Interviewer: How does a small protein grip a surface where greasy side chains lie among charges and exposed backbone groups? That is the problem this RNA polymerase sigma factor poses.

The target is: MHHTIMRAQSGNKEAFCELVSTYYQTVQRFAFQIGVTSEEVEDVTQEVFLKVYRSLDSYEGGTFTTWLYAITLNTARDMMRKQQRQRRKMEKLKQKHNSKTYSTLDVSEEAMELHELIQELDVKYRVPLVLHYFHHLTYREISEVTNTSESGIKTQVMRAKKQLKAKLEKEGGQA

The starting minibinder is: QEFKPFNNELNLLANAAITLAIFYITDEYAIETYKKANEILDKYPPEEARKRLHELIEEVLAQ

Modelled complex:
């Protein structure tokens, strides 16, 4: 991978395509896990790699993967802010919206509920939790992605896990 | 370069398995569950991946 990164930095298009192939799904998964809707994940992913393409020869901090996660985080945050503004407009138009009787074909309903509990976390806690548990980043690596001290990240991950556990216990008791 | 459309249901199932492992087992088990879930997403077509992700969730719940 290091050799491939250096060749892509030199303008080698095949090396750049190899980077894209290696990390495409990782970027999709991270964006989705931190709050980009399934409808926008591909657009965010493509924008990420466009930014990588435009910035690769000037990349100079940390490791490539932490730099890629940082670009993805920033791109996803922009999309999430757009989604949040759209959701606020819908809430102002809200009525007692109702969802109908349900179809039992949605076998992912419980999985959707778990996803939504993660989305209820403040971004400050959600991002370190996702990076640590879903992407196997160390606290130091997360510190590089987020520009937050390593000790701050450790605290944020601990708090995120505690908050999510409390939400799971509340939902499990509310059945 | 492969174009694989993002599959919402499969990613929700994978993330559910990981989330459950975080809270009911150990950090080490969650890391192994993460590896298994992503391998399933990468390796199998959607129908087989769904079956395997449900099996992974059941494995986590049986701990």
């Amino acid at each position: 991978m290091h050799h491939t990164i250096m060749r892509a930095q030199s303008g080698n298009k095949e090396a750049f395509c190899e980077l894209v192939s290696t990390y495409y799904q990782t970027v999709q998964r991270f964006a989705f896990q931190i709050g980009v809707t399934s409808e926008e994940v591909e657009d965010v992913t493509q924008e990420v790699f466009l930014k990588v393409y435009r910035s690769l020869d000037s990349y100079e901090g940390g490791t490539f993967t932490t730099w890629l996660y940082a670009i993805t985080l920033n791109t996803a945050r922009d999309m999430m802010r757009k989604q949040q503004r759209q959701r606020r407009k819908m809430e102002k138009l809200k009525q007692k919206h109702n969802s109908k009787t349900y179809s039992t074909l949605d076998v992912s309903e419980e999985a959707m509920e778990l996803h939504e509990l993660i989305q209820e976390l403040d971004v400050k806690y959600r991002v370190p939790l996702v990076l640590h548990y879903f992407h196997h980043l160390t606290y130091r690596e997360i510190s590089e992605v987020t520009n937050t001290s390593e000790s701050g990240i450790k605290t944020q991950v601990m708090r995120a896990k505690k908050q999510l556990k409390a939400k799971l216990e509340k939902e499990g008791g509310q059945a | 370069q492969e174009f694989k459309p993002f599959n919402n249901e499969l990613n929700l199932l994978a993330n559910a398995a990981i989330t459950l492992a975080i809270f009911y087992i150990t950090d080490e088990y969650a890391i192994e569950t993460y590896k298994k879930a992503n391998e399933i997403l990468d390796k199998y077509p959607p129908e087989e991946a769904r079956k395997r992700l449900h099996e992974l969730i059941e494995e986590v719940l049986a701990q």

Designer: It has to cover the greasy parts without stranding polar groups. All structures and binding changes here come from computation, not measurement. Mutated residues are the binder's, and the partners they touch are the target's.

Interviewer: Take A16I+Y34L. Ala16 in the first helix touches target Ala111, and Tyr34 in the second lies against Phe134, His135 and His136. True or false: the mutant is predicted to outperform the start.

Designer: False, it is predicted to do far worse, so the start remains our reference. Ile16 adds Glu110 and Leu34 keeps tyrosine's partners, but contacts shift elsewhere, with binder Asn15 losing its packing against Gln33. The binder may sit differently, though neither mutation can be blamed alone.

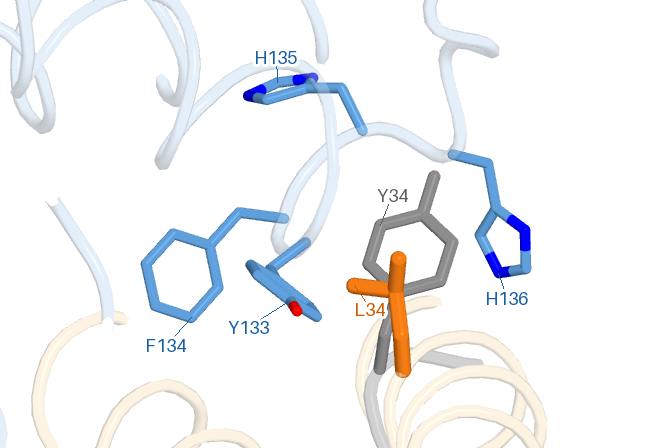
Y34L, with the old side chain gray, the new one orange, and target Tyr133, Phe134, His135 and His136 blue. Each close-up shows one of several predicted models, with close polar atoms joined by dashes; the text counts only contacts that most of the models share.

Interviewer: In N8E+F23V, Asn8 touches target Ser38, while Phe23, far along the first helix, meets Lys161, Leu164, Lys165 and Leu168. Does predicted binding rise?

Designer: Yes, greatly, and this mutant becomes the reference. Glu8 hydrogen-bonds to Ser38 and reaches Phe32. Val23 gives up Lys161 but keeps the others. A smaller hydrophobic group may fit that patch better, or the new bond may help; the effects aren't separated.

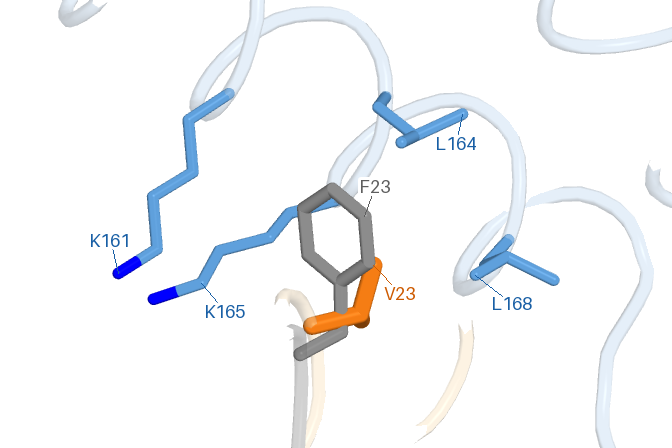
F23V beside target Lys161, Leu164, Lys165 and Leu168.

Interviewer: N11I+Y34P replaces Asn11, which rests on target Phe32, and Tyr34, beside Phe134 through His136. Would one anticipate weaker binding?

Designer: Yes, much weaker binding is expected. Ile11 adds Arg29, Pro34 touches Tyr133 and His136, and binder Ile31 loses His136. Proline lacks the backbone hydrogen a helix uses, so it plausibly distorts the second helix. Neither mutation is kept.

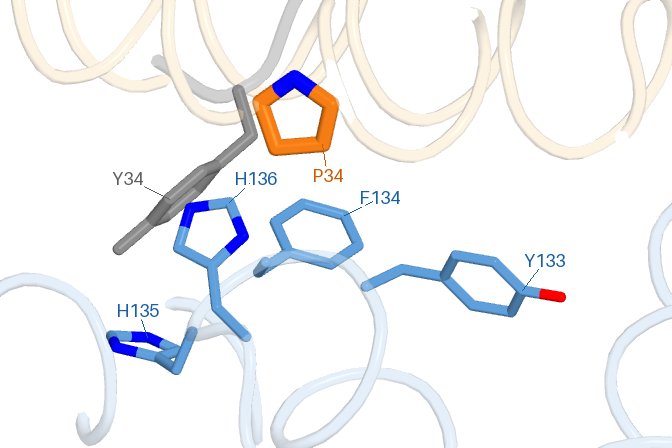
Y34P beside target Tyr133 through His136.

Interviewer: For F3W+L20F, Phe3 in the opening loop touches target Val20, Ser21 and Tyr24, and Leu20 touches Leu114. True or false: this should beat the reference.

Designer: False, the prediction is a tie, and the reference stays. Trp3 hydrogen-bonds to target Tyr24 and reaches Gln46 but leaves Val20 and Ser21. Phe20 still meets Leu114. The larger side chains seem to bring no net advantage.

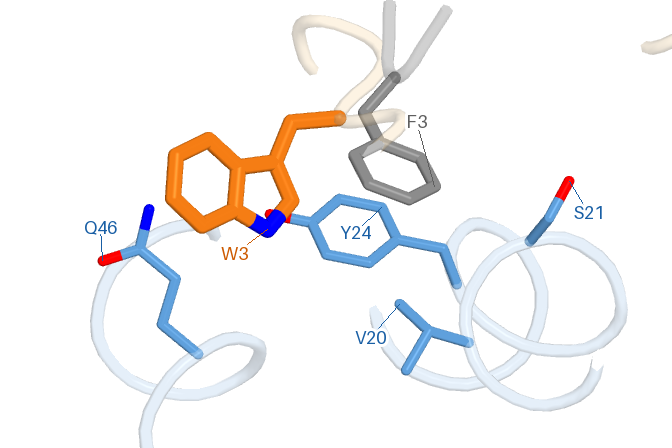
F3W with target Val20, Ser21, Tyr24 and Gln46.

Interviewer: E8S+H54D changes Glu8, which touches target Phe32 and bonds to Ser38, and third-helix His54, against Val107. Does computed binding go up?

Designer: No, it stays flat, and neither is adopted. Ser8 keeps only Phe32, and Asp54 just grazes Val107. That suggests the Ser38 hydrogen bond is dispensable.

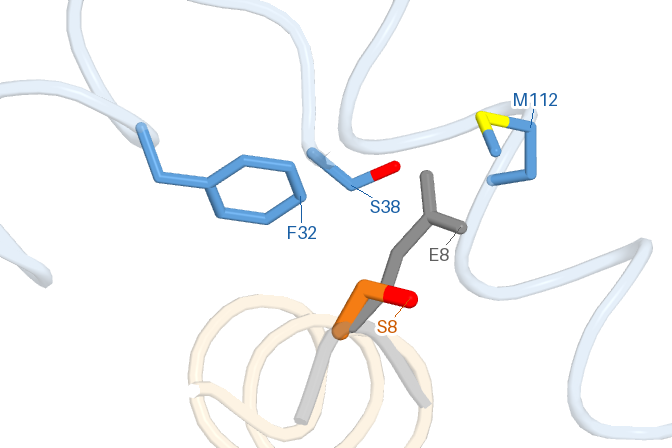
E8S near target Phe32, Ser38 and Met112.

Interviewer: A16V+Y34N returns to Ala16, on target Ala111, and Tyr34, along Phe134 through His136. Should we expect it to bind less well?

Designer: No, comparable binding is expected, so the reference holds. Val16 adds Leu114, which binder Leu20 loses. Asn34 hydrogen-bonds to His136 and the backbone of Phe134. A gain at one position could be hiding a cost at the other.

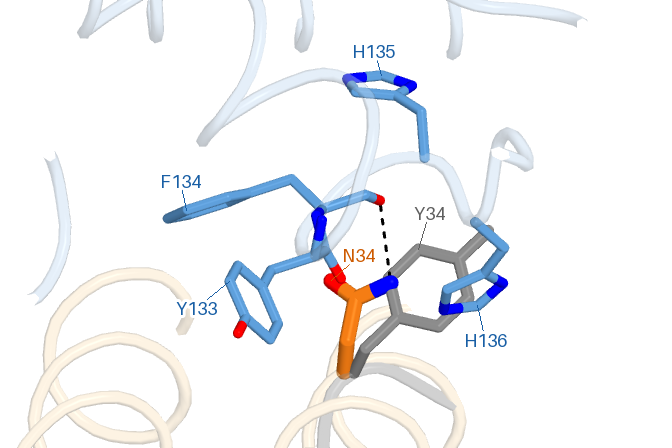
Y34N alongside target Tyr133 through His136.

Interviewer: In Y24V+A30Y, binder Tyr24 leans on target Leu168, and Ala30 in the second helix hardly reaches Tyr133. True or false: the mutant comes out ahead in the prediction.

Designer: False, it falls far behind and is dropped. Val24 has no stable partner, while Tyr30 meets Tyr133 and hydrogen-bonds to His136 and the His132 backbone. Accommodating a ring in place of alanine may cost more than those bonds return.

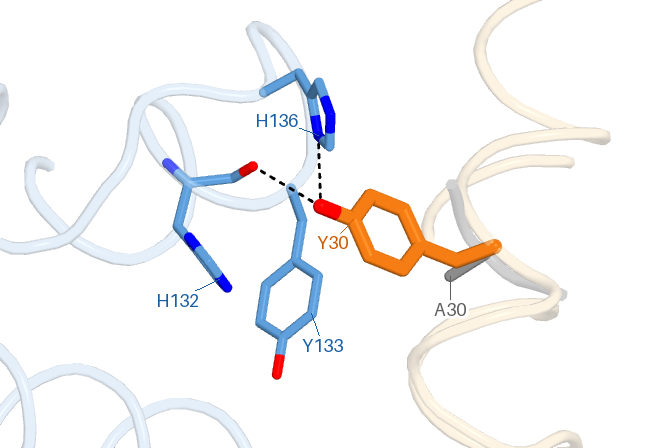
A30Y with target His132, Tyr133 and His136.

Interviewer: E9R+N38D alters Glu9, hydrogen-bonded to target Ser108, and Asn38, which brushes Arg29 and Phe134. Does modelled binding rise?

Designer: No, it falls, and the reference stands. Arg9 only skims Asp106 and Ser108, while Asp38 forms a salt bridge with Arg29. Perhaps that bridge cannot repay the lost bond or the charge reversal at position 9.

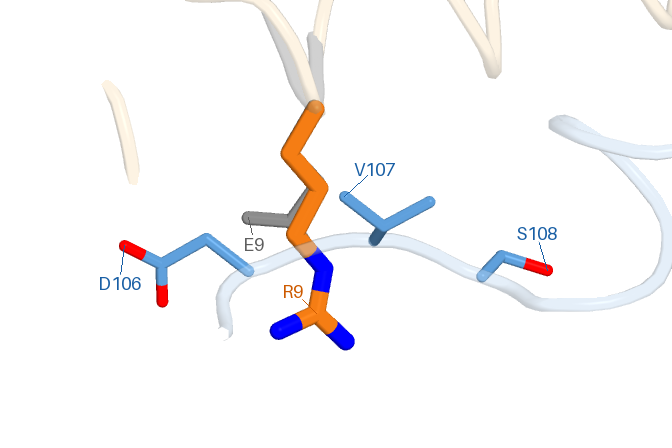
E9R near target Asp106, Val107 and Ser108.

Interviewer: F3I+Y34S removes two rings: Phe3, on target Val20, Ser21 and Tyr24, and Tyr34, on Phe134 through His136. Would you anticipate weaker binding?

Designer: No, better binding is predicted, and this becomes the reference. Ile3 keeps only target Tyr24. Ser34 hydrogen-bonds to His136 and the backbones of Tyr133 and Phe134. Binder Thr19, Ile22 and Lys35 gain contacts with Ile118, Phe134 and His136, respectively. A short polar side chain may let the helices settle closer, though Ile3 could share the credit.

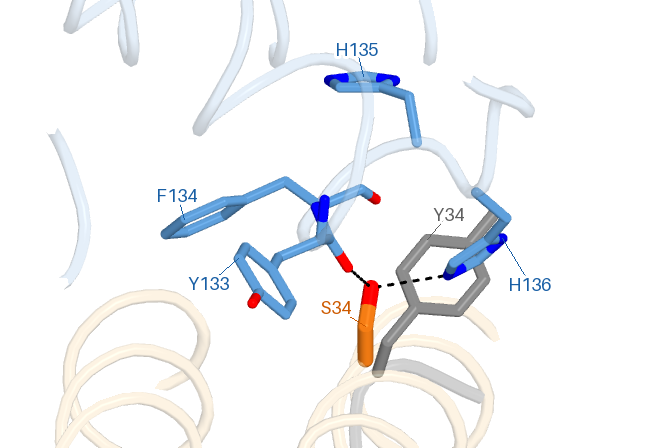
Y34S beside target Tyr133 through His136.

Interviewer: A16L+S34E changes that serine, with its bonds to target Tyr133, Phe134 and His136, and Ala16, on Ala111. True or false: it should outperform the new reference.

Designer: False, it is predicted to underperform, so both are discarded. Glu34 bonds to His136 but loses the backbone bonds, and Leu16 picks up Leu114 as binder Leu20 loses it. A charged carboxylate cannot donate hydrogen bonds to backbone carbonyls, which may matter, as may leucine's bulk.

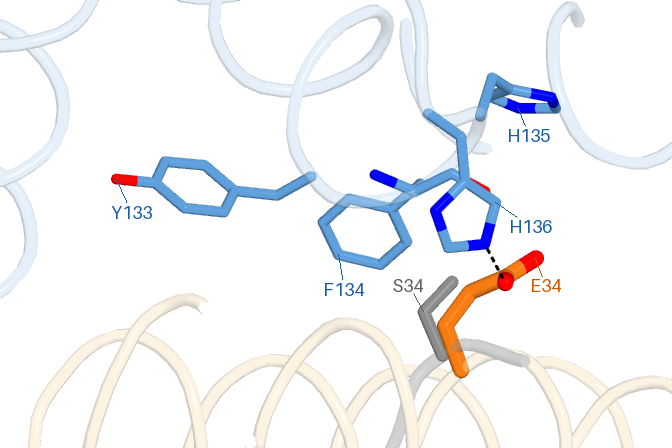
S34E alongside target Tyr133 through His136.

Interviewer: Consider F6L+I31T. Loop residue Phe6 nestles against target Gln28, Phe32, Ser38 and Val41, with a backbone bond to Glu42. Ile31 touches His136. Does predicted binding increase?

Designer: No, it stays level, leaving the reference unchanged. Leu6 retains Gln28, Phe32 and the backbone bond, and Thr31 still meets His136. Those surviving contacts appear sufficient.

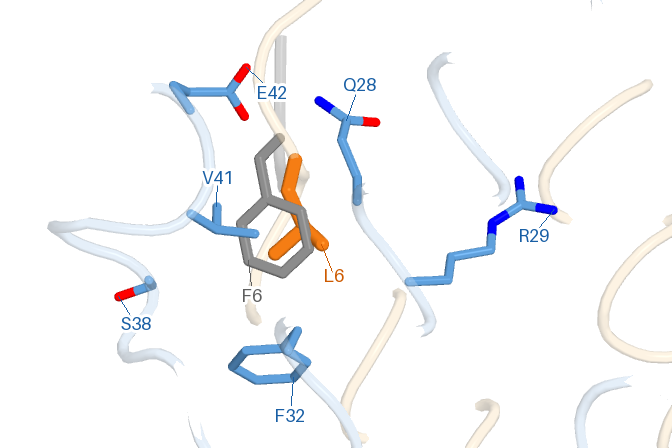
F6L among target Gln28, Arg29, Phe32, Ser38, Val41 and Glu42.

Interviewer: Y24M+I31V replaces binder Tyr24, on target Leu168, and Ile31, on His136. Is weaker binding expected?

Designer: No, similar binding is expected, and neither carries forward. Met24 makes no lasting contact, while Val31 keeps His136. Losing tyrosine's contact seems tolerable, which casts suspicion on Tyr30 in the earlier Y24V+A30Y pair.

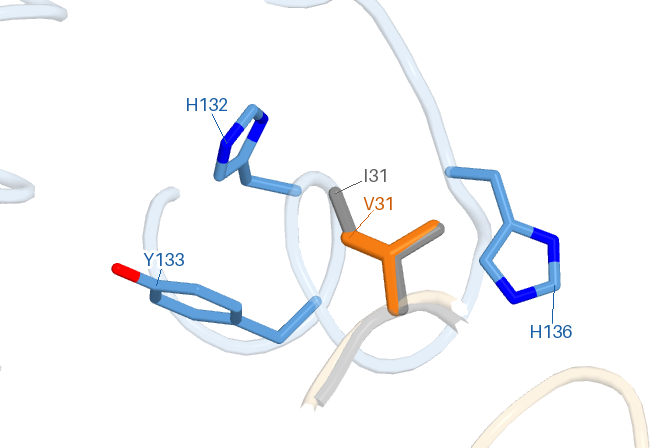
I31V near target His132, Tyr133 and His136.

Interviewer: Take E8A+L12F. In this reference, Glu8 touches target Phe32 and bonds to Ser38 and Tyr102. Leu12 sits among Phe32, Tyr102, Met112 and His115. True or false: the mutant is predicted to bind better.

Designer: False, they tie, and the reference remains. Ala8 scarcely reaches Ser38, and Phe12 trades Tyr102 for Val107 and Ala111. Either glutamate's bonds matter little or the larger ring compensates.

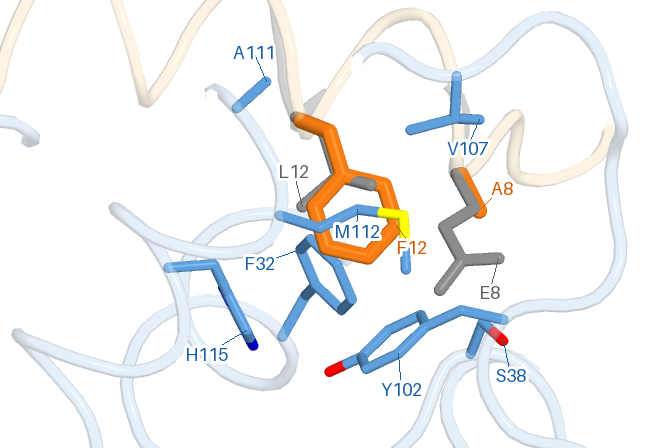
L12F and E8A with target Phe32, Ser38, Tyr102, Val107, Ala111, Met112 and His115.

Interviewer: N38Y+D42K changes two second-helix partners of target Arg29: Asn38 now rests against it, and Asp42 forms a salt bridge. Does computed binding rise?

Designer: No, it holds steady, so neither is kept. Tyr38 retains Arg29 and hydrogen-bonds to Gln33 and the Phe134 backbone. Lys42 has no consistent partner, and binder Leu41 loses Arg29. The gains and losses may cancel.

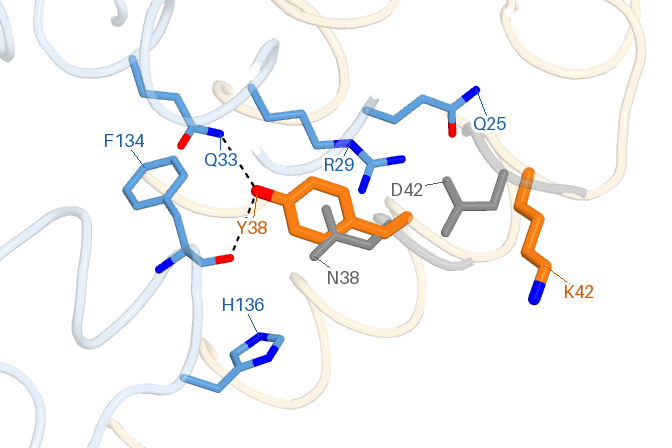
N38Y and D42K with target Gln25, Arg29, Gln33, Phe134 and His136.

Interviewer: In N11D+I57A, Asn11 touches target Phe32, while third-helix Ile57 has no regular target partner. Would one anticipate a loss of binding?

Designer: No, the prediction is comparable, and the reference stays. Asp11 still meets Phe32, and Ala57 remains unengaged. Aspartate's similar shape probably preserves the fit.

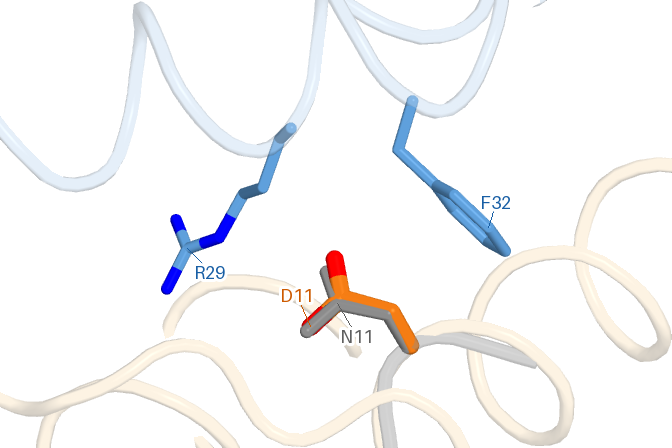
N11D beside target Arg29 and Phe32.

Interviewer: K4R+V23I alters loop residue Lys4, whose backbone bonds to target Gln28, and Val23, against Leu164, Lys165 and Leu168. True or false: this should surpass the reference.

Designer: False, a tie is predicted, and neither is adopted. Both new residues keep the same partners. A backbone bond needn't depend on the side chain, and isoleucine apparently fits much as valine does.

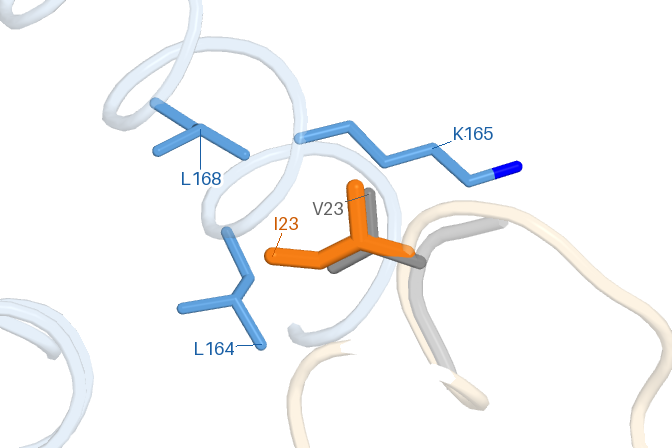
V23I with target Leu164, Lys165 and Leu168.

Interviewer: E8K+E9D changes Glu8, which meets target Phe32, Ser38 and Tyr102, and Glu9, which has no firm contact in this reference. Does modelled binding improve?

Designer: No, it stays flat, and the reference holds. Lys8 touches only Ser38, and Asp9 finds no stable partner. Position 8 seems to accept even a reversed charge, hinting that F23V drives the earlier large gain, though no mutant isolates it.

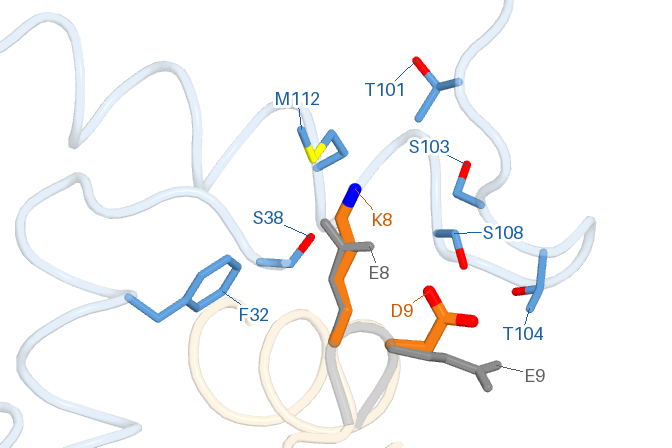
E8K and E9D near target Phe32, Ser38, Thr101, Ser103, Thr104, Ser108 and Met112.

Interviewer: Which design ranks best overall?

Designer: The one carrying F3I+N8E+F23V+Y34S. It is predicted to bind far better than the start, with a confidently modelled interface.

Its sequence is: QEIKPFNEELNLLANAAITLAIVYITDEYAIETSKKANEILDKYPPEEARKRLHELIEEVLAQ

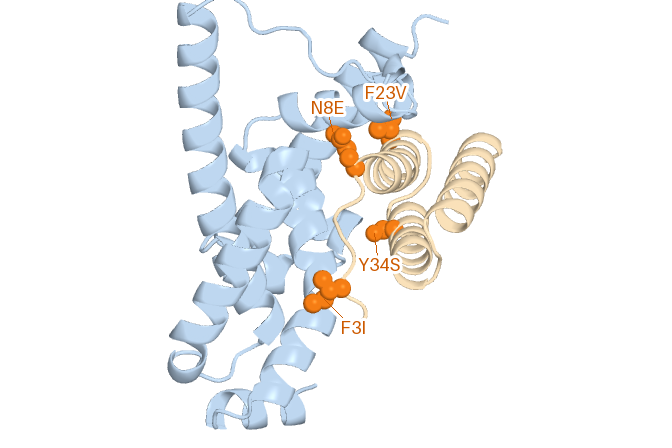
The final complex, with the target pale blue, the binder pale orange, and side chains that differ from the start as orange spheres.

Interviewer: So what does this target want from a binder?

Designer: The predictions favor a hydrophobic face on the first helix: binder Leu12 against Phe32 and Met112, Ile18 and Ile22 against Phe134, and valine or isoleucine at 23 against Leu164 and Leu168. On the second helix, they favor a short hydrogen-bond donor at 34, serine in the best design, facing His136 and the nearby target backbone. Binder Asn15 bonds to Gln33, and Asp27 to Tyr133 and Lys161, though these, like positions 18 and 22, are never varied.

Binder positions 8 and 31 look tolerant, and 6 and 12 accept leucine or phenylalanine. Because mutations come in pairs, the warnings are inferences: avoid leucine, proline or glutamate at 34, isoleucine or leucine at 16, a bulky ring at 30, and arginine at 9 together with aspartate at 38. Overall, the predictions favor compact side chains matched to their partners' chemistry over added bulk.